# Substitutions in a minibinder against RelE

The target is the addiction module toxin RelE from Verrucomicrobiota, possibly a single domain of it.

Target sequence: MKTLIIRTGARLTIRAIATGTDENGRDKCPTLGFLQEQAALREGEMDKLAALLTETANNGPPHDDKKFKDLPGTDKIYEFKTSGGIRLFCFWDEGSLIVCTHGYLKGAQKAPKNEIQRAERFKRDYFQAKKDGGLIHAEPKRPSLR

Starting binder sequence: MSLKEKLEKIMKNNSLAEVKGDTLYLSLDDSDPENPEDITVTISKEELKSNPELRKELKELRREYAKQGSKVDPSAFFALLILQGIVNIK

The two are predicted to dock like this:
Amino acid sequence: MKTLIIRTGARLTIRAIATGTDENGRDKCPTLGFLQEQAALREGEMDKLAALLTETANNGPPHDDKKFKDLPGTDKIYEFKTSGGIRLFCFWDEGSLIVCTHGYLKGAQKAPKNEIQRAERFKRDYFQAKKDGGLIHAEPKRPSLR
Amino acid sequence: MSLKEKLEKIMKNNSLAEVKGDTLYLSLDDSDPENPEDITVTISKEELKSNPELRKELKELRREYAKQGSKVDPSAFFALLILQGIVNIK
Repeated sequence: MKTLIIRTGARLTIRAIATGTDENGRDKCPTLGFLQEQAALREGEMDKLAALLTETANNGPPHDDKKFKDLPGTDKIYEFKTSGGIRLFCFWDEGSLIVCTHGYLKGAQKAPKNEIQRAERFKRDYFQAKKDGGLIHAEPKRPSLR
Repeated sequence: MSLKEKLEKIMKNNSLAEVKGDTLYLSLDDSDPENPEDITVTISKEELKSNPELRKELKELRREYAKQGSKVDPSAFFALLILQGIVNIK
């Protein structure tokens, strides 16, 4: 299992789970696939999400349930939220790390049970891979910092 | 090579991307033995704020990459998304 950087900041890092490689040699990233589907249709929402993720990485998650919320009755699953209905499931790991599992577009007020169960499976698989030594946090290549 | 040409190569390959502080860093995958020369792109918040044409070009690239589905490098797409969020933070 691999994670990709979404945003590093002064307070924490946000990463996305990648679950293998597609036919083009690209990392399979459920968060990416969702955001690509929504991006052309919801550019204003993409800008809000980007600002929210940047604010979170620099200052910690906002104390506003309309932007960042724990999901009651779950295995400590959280979600990033935009007002236009973008939802991004995530969980915490040690080392000031938030790990995003996947996104969905809100259709009802509550997150669908199957999407929560999917996020919980991603979290279990993440920590199993970490325990087994099979978790890789991908790092960017920088000319001046290598 | 032009910024657009660099971005196209980065987006076609497994590459790594990060916004650190207020600066975008993109690089071509460092594990590719057939392309040992690094291609890097650095774009600062200051450059974006002072250059409306660059902001427009990057937004157009984000739109193009969103349409390409799984053919797009995830890290490069996330970095483009995040960079535009930086410009909107007051």

All structures and binding effects here are computed estimates, which only experiments could confirm.

## Round 1: V72->D/F78->N

Once V72->D/F78->N is made, the predicted interaction is weaker than that of the starting design, the current lead. Binder F78, in helix 4, rests against the target's hydrophobic I6, L32 and L35, while loop residue V72 only grazes the target. The variant cannot be placed reliably. Polar asparagine probably suits that patch poorly, though the aspartate may also contribute.

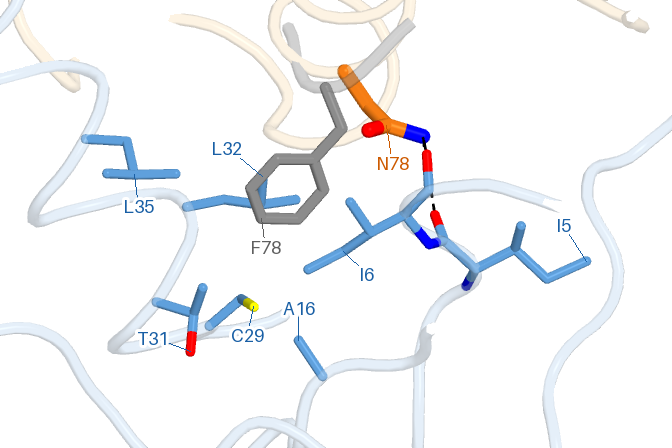
F78->N near target I6, L32 and L35, with the old side chain gray, the new one orange and target residues blue. The close-ups each come from a single predicted structure, whose polar contacts are dashed; the description keeps to bonds found in a majority of the models.

## Round 2: L16->H/K20->F/R63->M/N88->K

If L16->H/K20->F/R63->M/N88->K is applied, binding is expected to go down. In the current lead, L16 of strand 1 lies against target E139 and P140, and R63 of helix 3 forms a salt bridge with target E43. Binder K20 sits near the like-charged target R142, and N88 brushes target D47. No dependable pose emerges, so the lost bridge and leucine are only candidate causes.

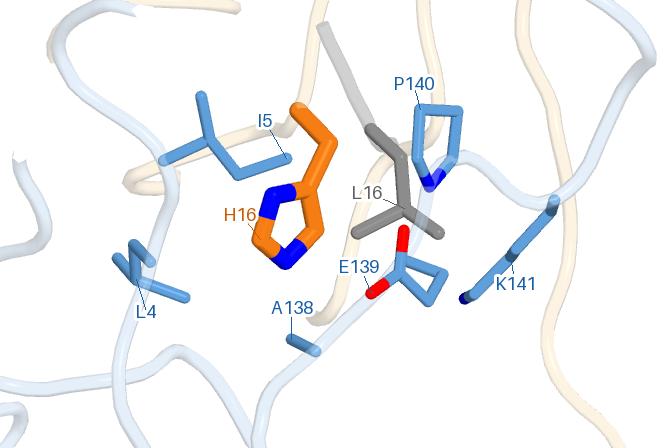
L16->H beside target A138, E139, P140 and K141.

## Round 3: R63->Y

If R63->Y is engineered into the binder, the target is predicted to find it a looser partner. The arginine both leans on target E43 and pairs with its charge. Tyrosine offers bulk without positive charge, a plausible reason for the decline, although the variant's position is unresolved.

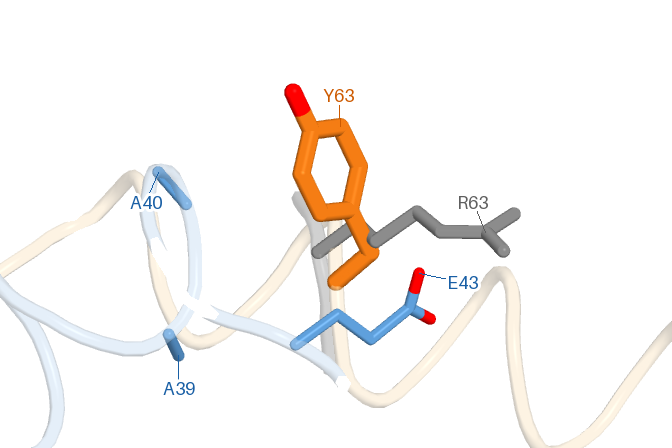
R63->Y with target A39, A40 and E43.

## Round 4: K12->Y/R62->V/P74->S/N88->E

Carrying K12->Y/R62->V/P74->S/N88->E, the binder is predicted to bind worse than the current lead. Before substitution, the binder's K12 backbone hydrogen-bonds to target R26, P74 touches target L32, and R62 pairs with target D47. Valine cannot keep that salt bridge, and binder E88 may add negative charge near the same aspartate. With the pose uncertain, no single change can be blamed.

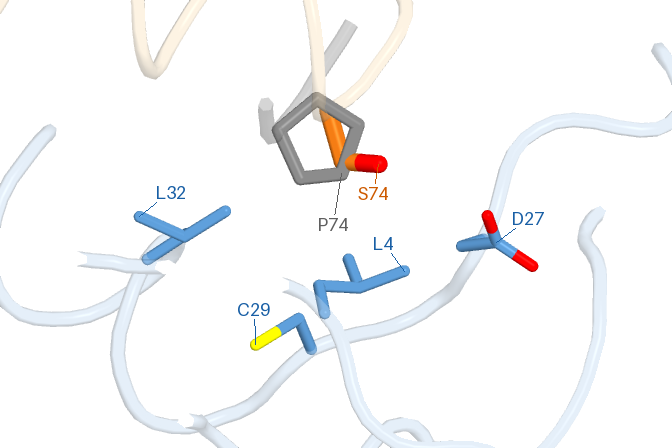
P74->S with target L4, D27, C29 and L32.

## Round 5: S27->D

S27->D is a predicted loss for binding. This serine in binder strand 2 lies against target K141 and hydrogen-bonds to its backbone. An aspartate might seem suited to a lysine neighbor, but the variant finds no trustworthy placement. The serine's small size and hydroxyl may matter more here than charge pairing.

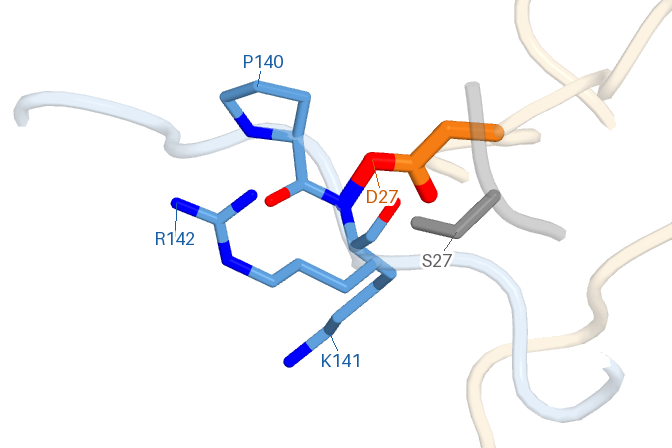
S27->D beside target P140, K141 and R142.

## Round 6: K12->E

Once K12->E is made, the modelled interaction is undermined. Binder K12, in helix 1, bonds to target R26 through its backbone, which glutamate could equally supply. The variant has no reliable pose, and the known contact does not explain the decline.

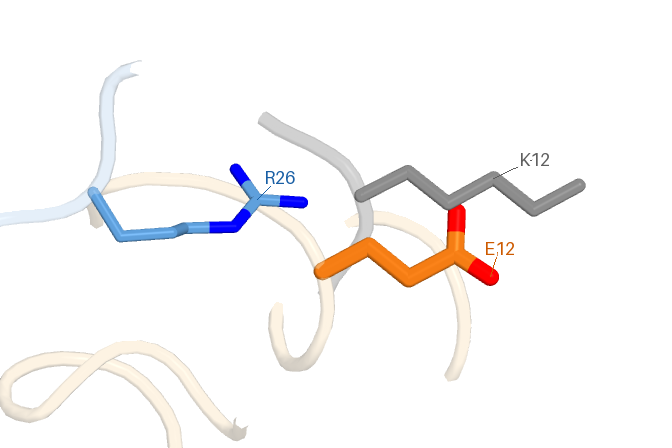
K12->E near target R26, with the variant laid onto the earlier design's pose.

## Round 7: P74->E

If P74->E is applied, predicted binding falls. The proline, at the start of binder helix 4, sits against target L32. A longer, charged side chain is probably hard to accommodate beside that leucine, but the complex is too uncertain to show this.

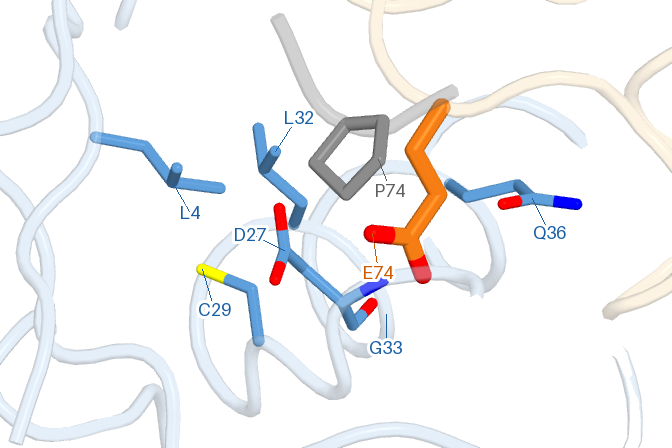
P74->E among target D27, L32, G33 and Q36.

## Round 8: S27->L/D38->N/G69->S/L81->R

With S27->L/D38->N/G69->S/L81->R engineered in, the target is expected to hold the binder more loosely. The substitutions remove the binder's S27 hydroxyl and D38 charge, both directed at target K141. They also alter G69, whose backbone bonds to target Q36, and put a charge where L81 meets target M46 and A50. Any of these could hurt, and no credible pose distinguishes them.

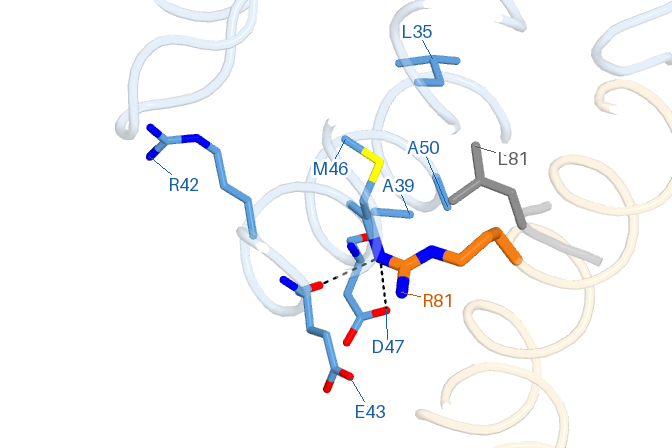
L81->R with target E43, M46, D47 and A50.

## Round 9: P74->S

Carrying P74->S alone, the binder is predicted to bind far better than the current lead. Serine keeps the proline's contact with target L32 and adds target Q36. Elsewhere, binder K20, S27 and A66 gain contacts with target T8, P140 and A40, respectively, while a few others lapse, including binder F77 with target L35.

A small, uncharged residue without proline's ring may let helix 4 settle more comfortably. The decline in round 4 therefore probably stems from the accompanying substitutions. This variant becomes the current lead.

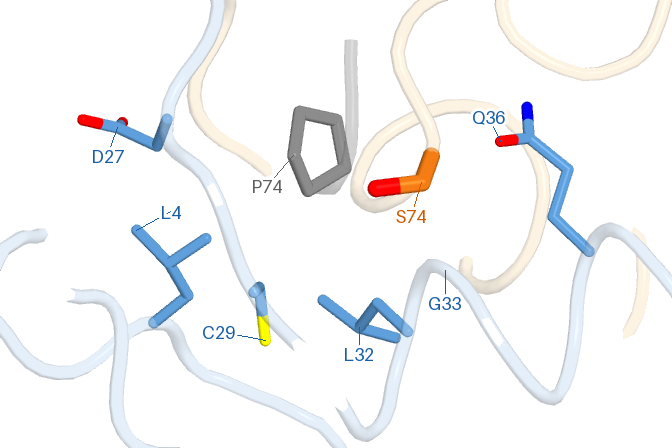
P74->S among target D27, L32, G33 and Q36.

## Round 10: D30->W/V72->E

D30->W/V72->E is a large predicted loss for binding. Tryptophan makes fuller contact with target K141 than binder D30 does. However, the backbone hydrogen bond from binder V72 to target Q36, present in the current lead, disappears, as do those from binder S70 and K71 to target R26. Loosening of this binder loop probably outweighs the added contact, though neither substitution is tested alone.

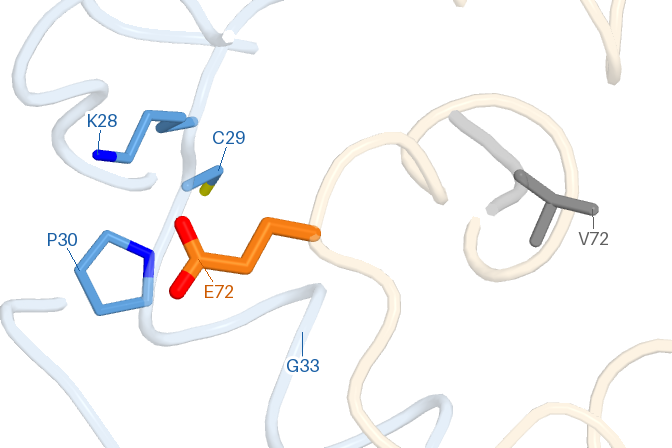
V72->E near target K28, C29, P30 and G33, with the old binder laid onto the new pose.

## Round 11: N13->R/A66->L/G69->L/F78->W

Once N13->R/A66->L/G69->L/F78->W is made, the predicted interaction is severely weakened. Binder A66 fits against target A40, G69 bonds through its backbone to target Q36, and F78 nestles among target I6, L32, L35 and L53. Larger residues may crowd these sites, and binder R13 would bring like charge toward target R26. Without a settled pose, these remain conjectures.

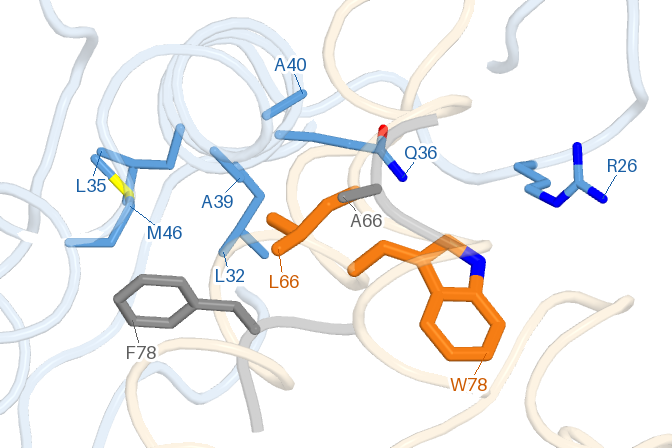
F78->W and A66->L near target L32, L35, Q36 and A40, with the variant laid onto the earlier design's pose.

## Round 12: L16->I/E18->M

If L16->I/E18->M is applied, binding is predicted to drop sharply. Binder E18, in strand 1, hydrogen-bonds to target T8 and forms a salt bridge with target R142. Methionine does neither, merely touching target P140 and P143. The isoleucine meets target K141 instead of A138, E139 and P140. The binder shifts, and V19 loses its backbone pairing with target T8, suggesting that the original residues help hold the strand in place.

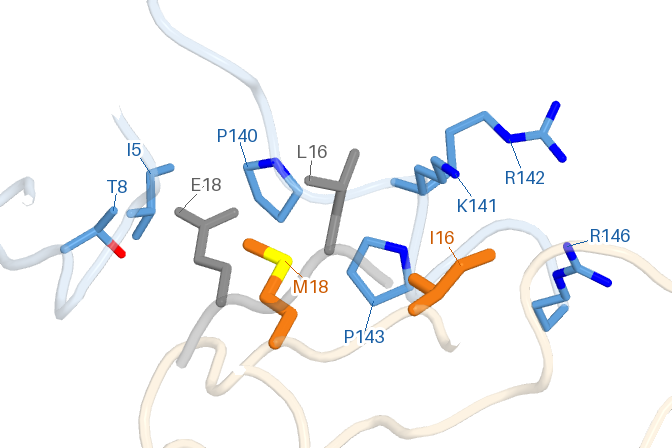
E18->M and L16->I with target T8, P140, K141, R142 and P143.

## Round 13: K12->F

If K12->F is engineered in, the target is predicted to find the binder a much looser partner. The backbone hydrogen bond to target R26 gives way to a glancing contact, and binder S70 loses its backbone bond to target N24. Binder Y25 and I82 gain contacts that apparently do not compensate. Together with round 6, this suggests that lysine helps position the backbone, by means the contacts do not reveal.

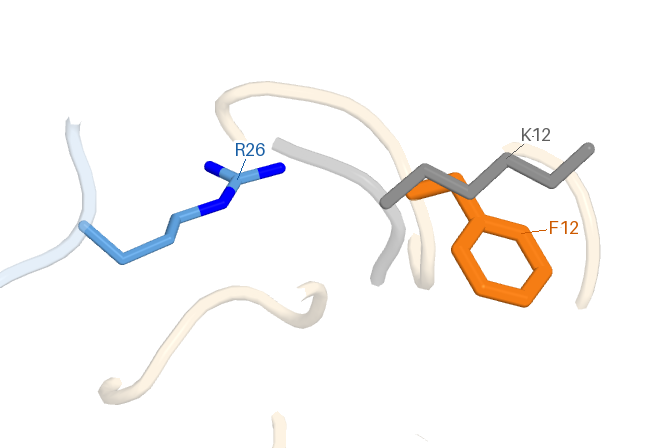
K12->F beside target R26.

## Round 14: N13->E

Carrying N13->E, the binder is expected to bind far worse than the current lead. This binder loop residue only skims target R26, and glutamate might have paired with that arginine. Instead, the variant cannot be positioned with confidence. So slight a contact does not account for the loss.

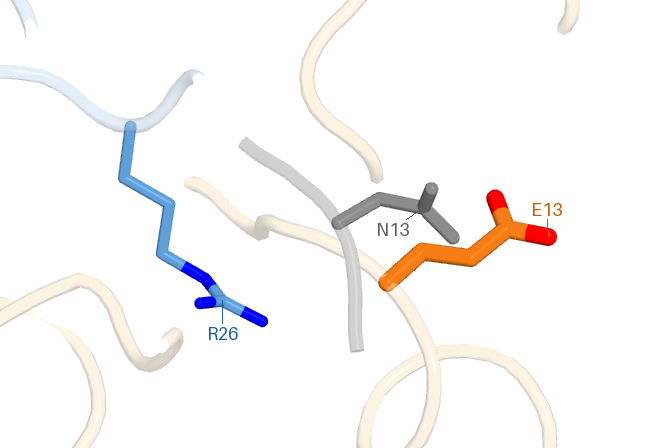
N13->E near target R26, with the variant laid onto the earlier design's pose.

## Round 15: S75->A/L81->Y

S75->A/L81->Y is a predicted gain for binding. Both positions lie in binder helix 4. Alanine, like the serine, hardly reaches target L32, and tyrosine retains the leucine's contact with target M46. Binder F78 and I82 now meet target A50, and Y25 meets target P143, although G21 loses its backbone bond to target R7. Alanine's helical preference or the broad aromatic ring may improve the helix's seating. Both substitutions enter the current lead.

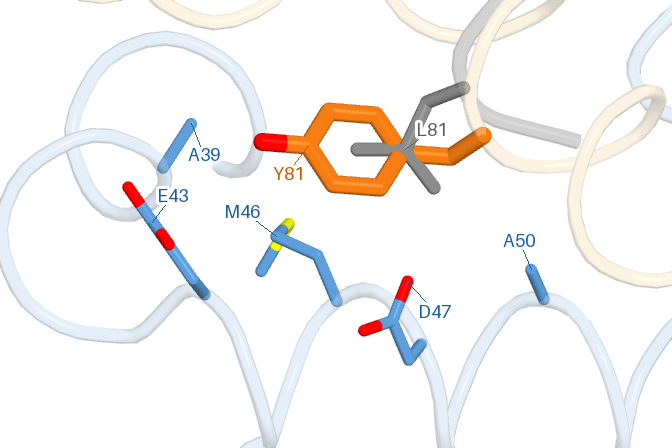
L81->Y with target E43, M46, D47 and A50.

## Round 16: E18->K/A66->D

Once E18->K/A66->D is made, the computed interaction is greatly undermined. Lysine reverses the binder charge that pairs with target R142, and aspartate puts a charge where binder A66 now touches target A39. The pose is indeterminate. As in round 12, losing the glutamate is a likely factor, but it is again not the only change.

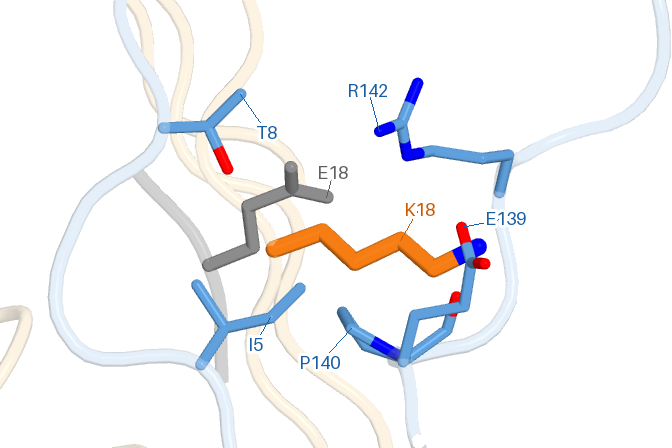
E18->K near target T8, E139, P140 and R142, with the variant laid onto the earlier design's pose.

## Round 17: G85->K

If G85->K is applied, predicted binding stays about flat. The glycine in binder helix 4 has no consistent target contact, whereas lysine forms salt bridges with target E43 and D47, and binder Y81 gains hydrogen bonds to both. Meanwhile, binder R62 and R63 lose their bridges to those same acids. The lysine seems to replace existing charge pairs rather than add to them, and the current lead is unchanged.

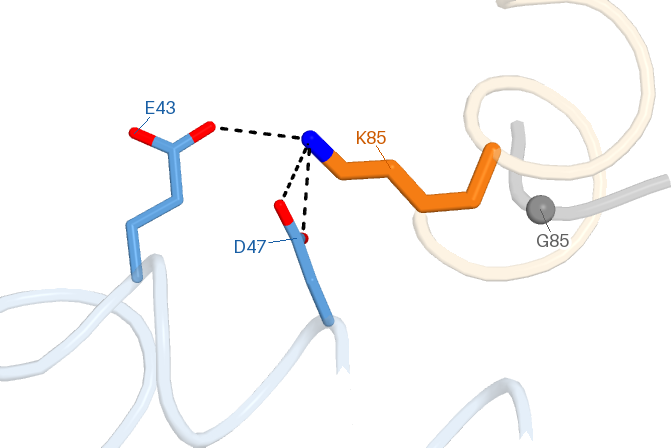
G85->K with target E43 and D47.

## Round 18: T40->I/D73->N/Q84->L/G85->K

If T40->I/D73->N/Q84->L/G85->K is engineered in, the target is predicted to find the binder a tighter partner. In binder strand 3, threonine scarcely reaches target K141, but isoleucine lies along K141, R142 and P143. Binder N73 rests against target R26 more fully than the aspartate does, while position 84 remains without a lasting contact. Binder K85 again bridges target E43 and D47, and R62 loses its bridge to D47.

Since G85->K alone is neutral, the gain probably needs the other changes, with the isoleucine's nonpolar contact a plausible contributor. All four are carried forward.

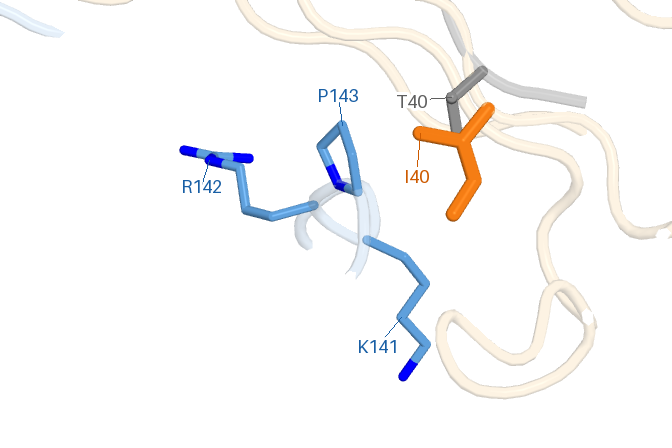
T40->I beside target K141, R142 and P143.

## The resulting design

The best design combines T40->I/D73->N/P74->S/S75->A/L81->Y/Q84->L/G85->K. It is predicted to bind far better than the start, and its interface is modelled with confidence.

Final binder sequence: MSLKEKLEKIMKNNSLAEVKGDTLYLSLDDSDPENPEDIIVTISKEELKSNPELRKELKELRREYAKQGSKVNSAAFFALYILLKIVNIK

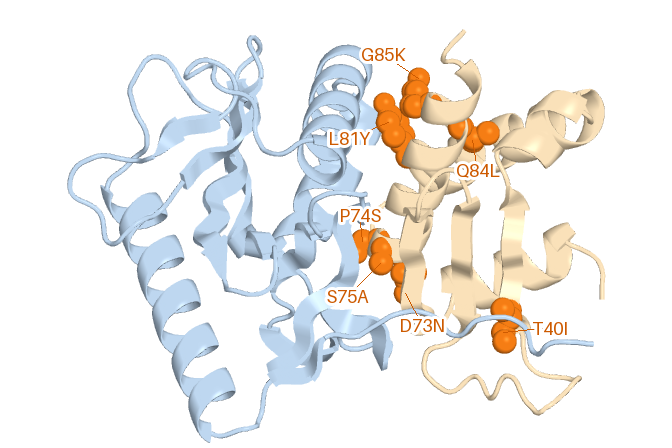
The whole final complex, with the target pale blue, the binder pale orange and side chains differing from the start as orange spheres.

## What the predictions favor

Against the target's helical face, the predictions favor nonpolar side chains on binder helix 4: F77 by target Q36 and A39, F78 among L32, L35, M46 and L53, and I82 by R7 and A50. Binder position 74 prefers small, uncharged serine to proline or glutamate, the clearest single improvement. Binder Y81 suits a mixed site, covering target M46 while hydrogen-bonding to D47. The acidic target E43 and D47 call for positive partners, here binder R62 and K85, but adding a lysine that displaces existing bridges brings no predicted gain by itself.

Along target T8 and residues 138 to 143, the favored binder has leucine at 16, glutamate at 18 to pair with target R142, serine at 27 and a nonpolar isoleucine at 40. Backbone hydrogen bonds complete the interface, from binder V19 and G21 to target R7, and from binder K12 and loop residues 69 to 72 to target R26 and Q36.

The predictions discourage replacing binder K12 or N13, or adding acids at 12, 13 or 27 merely because a basic target residue is near. Variants that put bulk or charge at binder 66 or 72, or replace F78, also fare worse, though these are tested only in combination.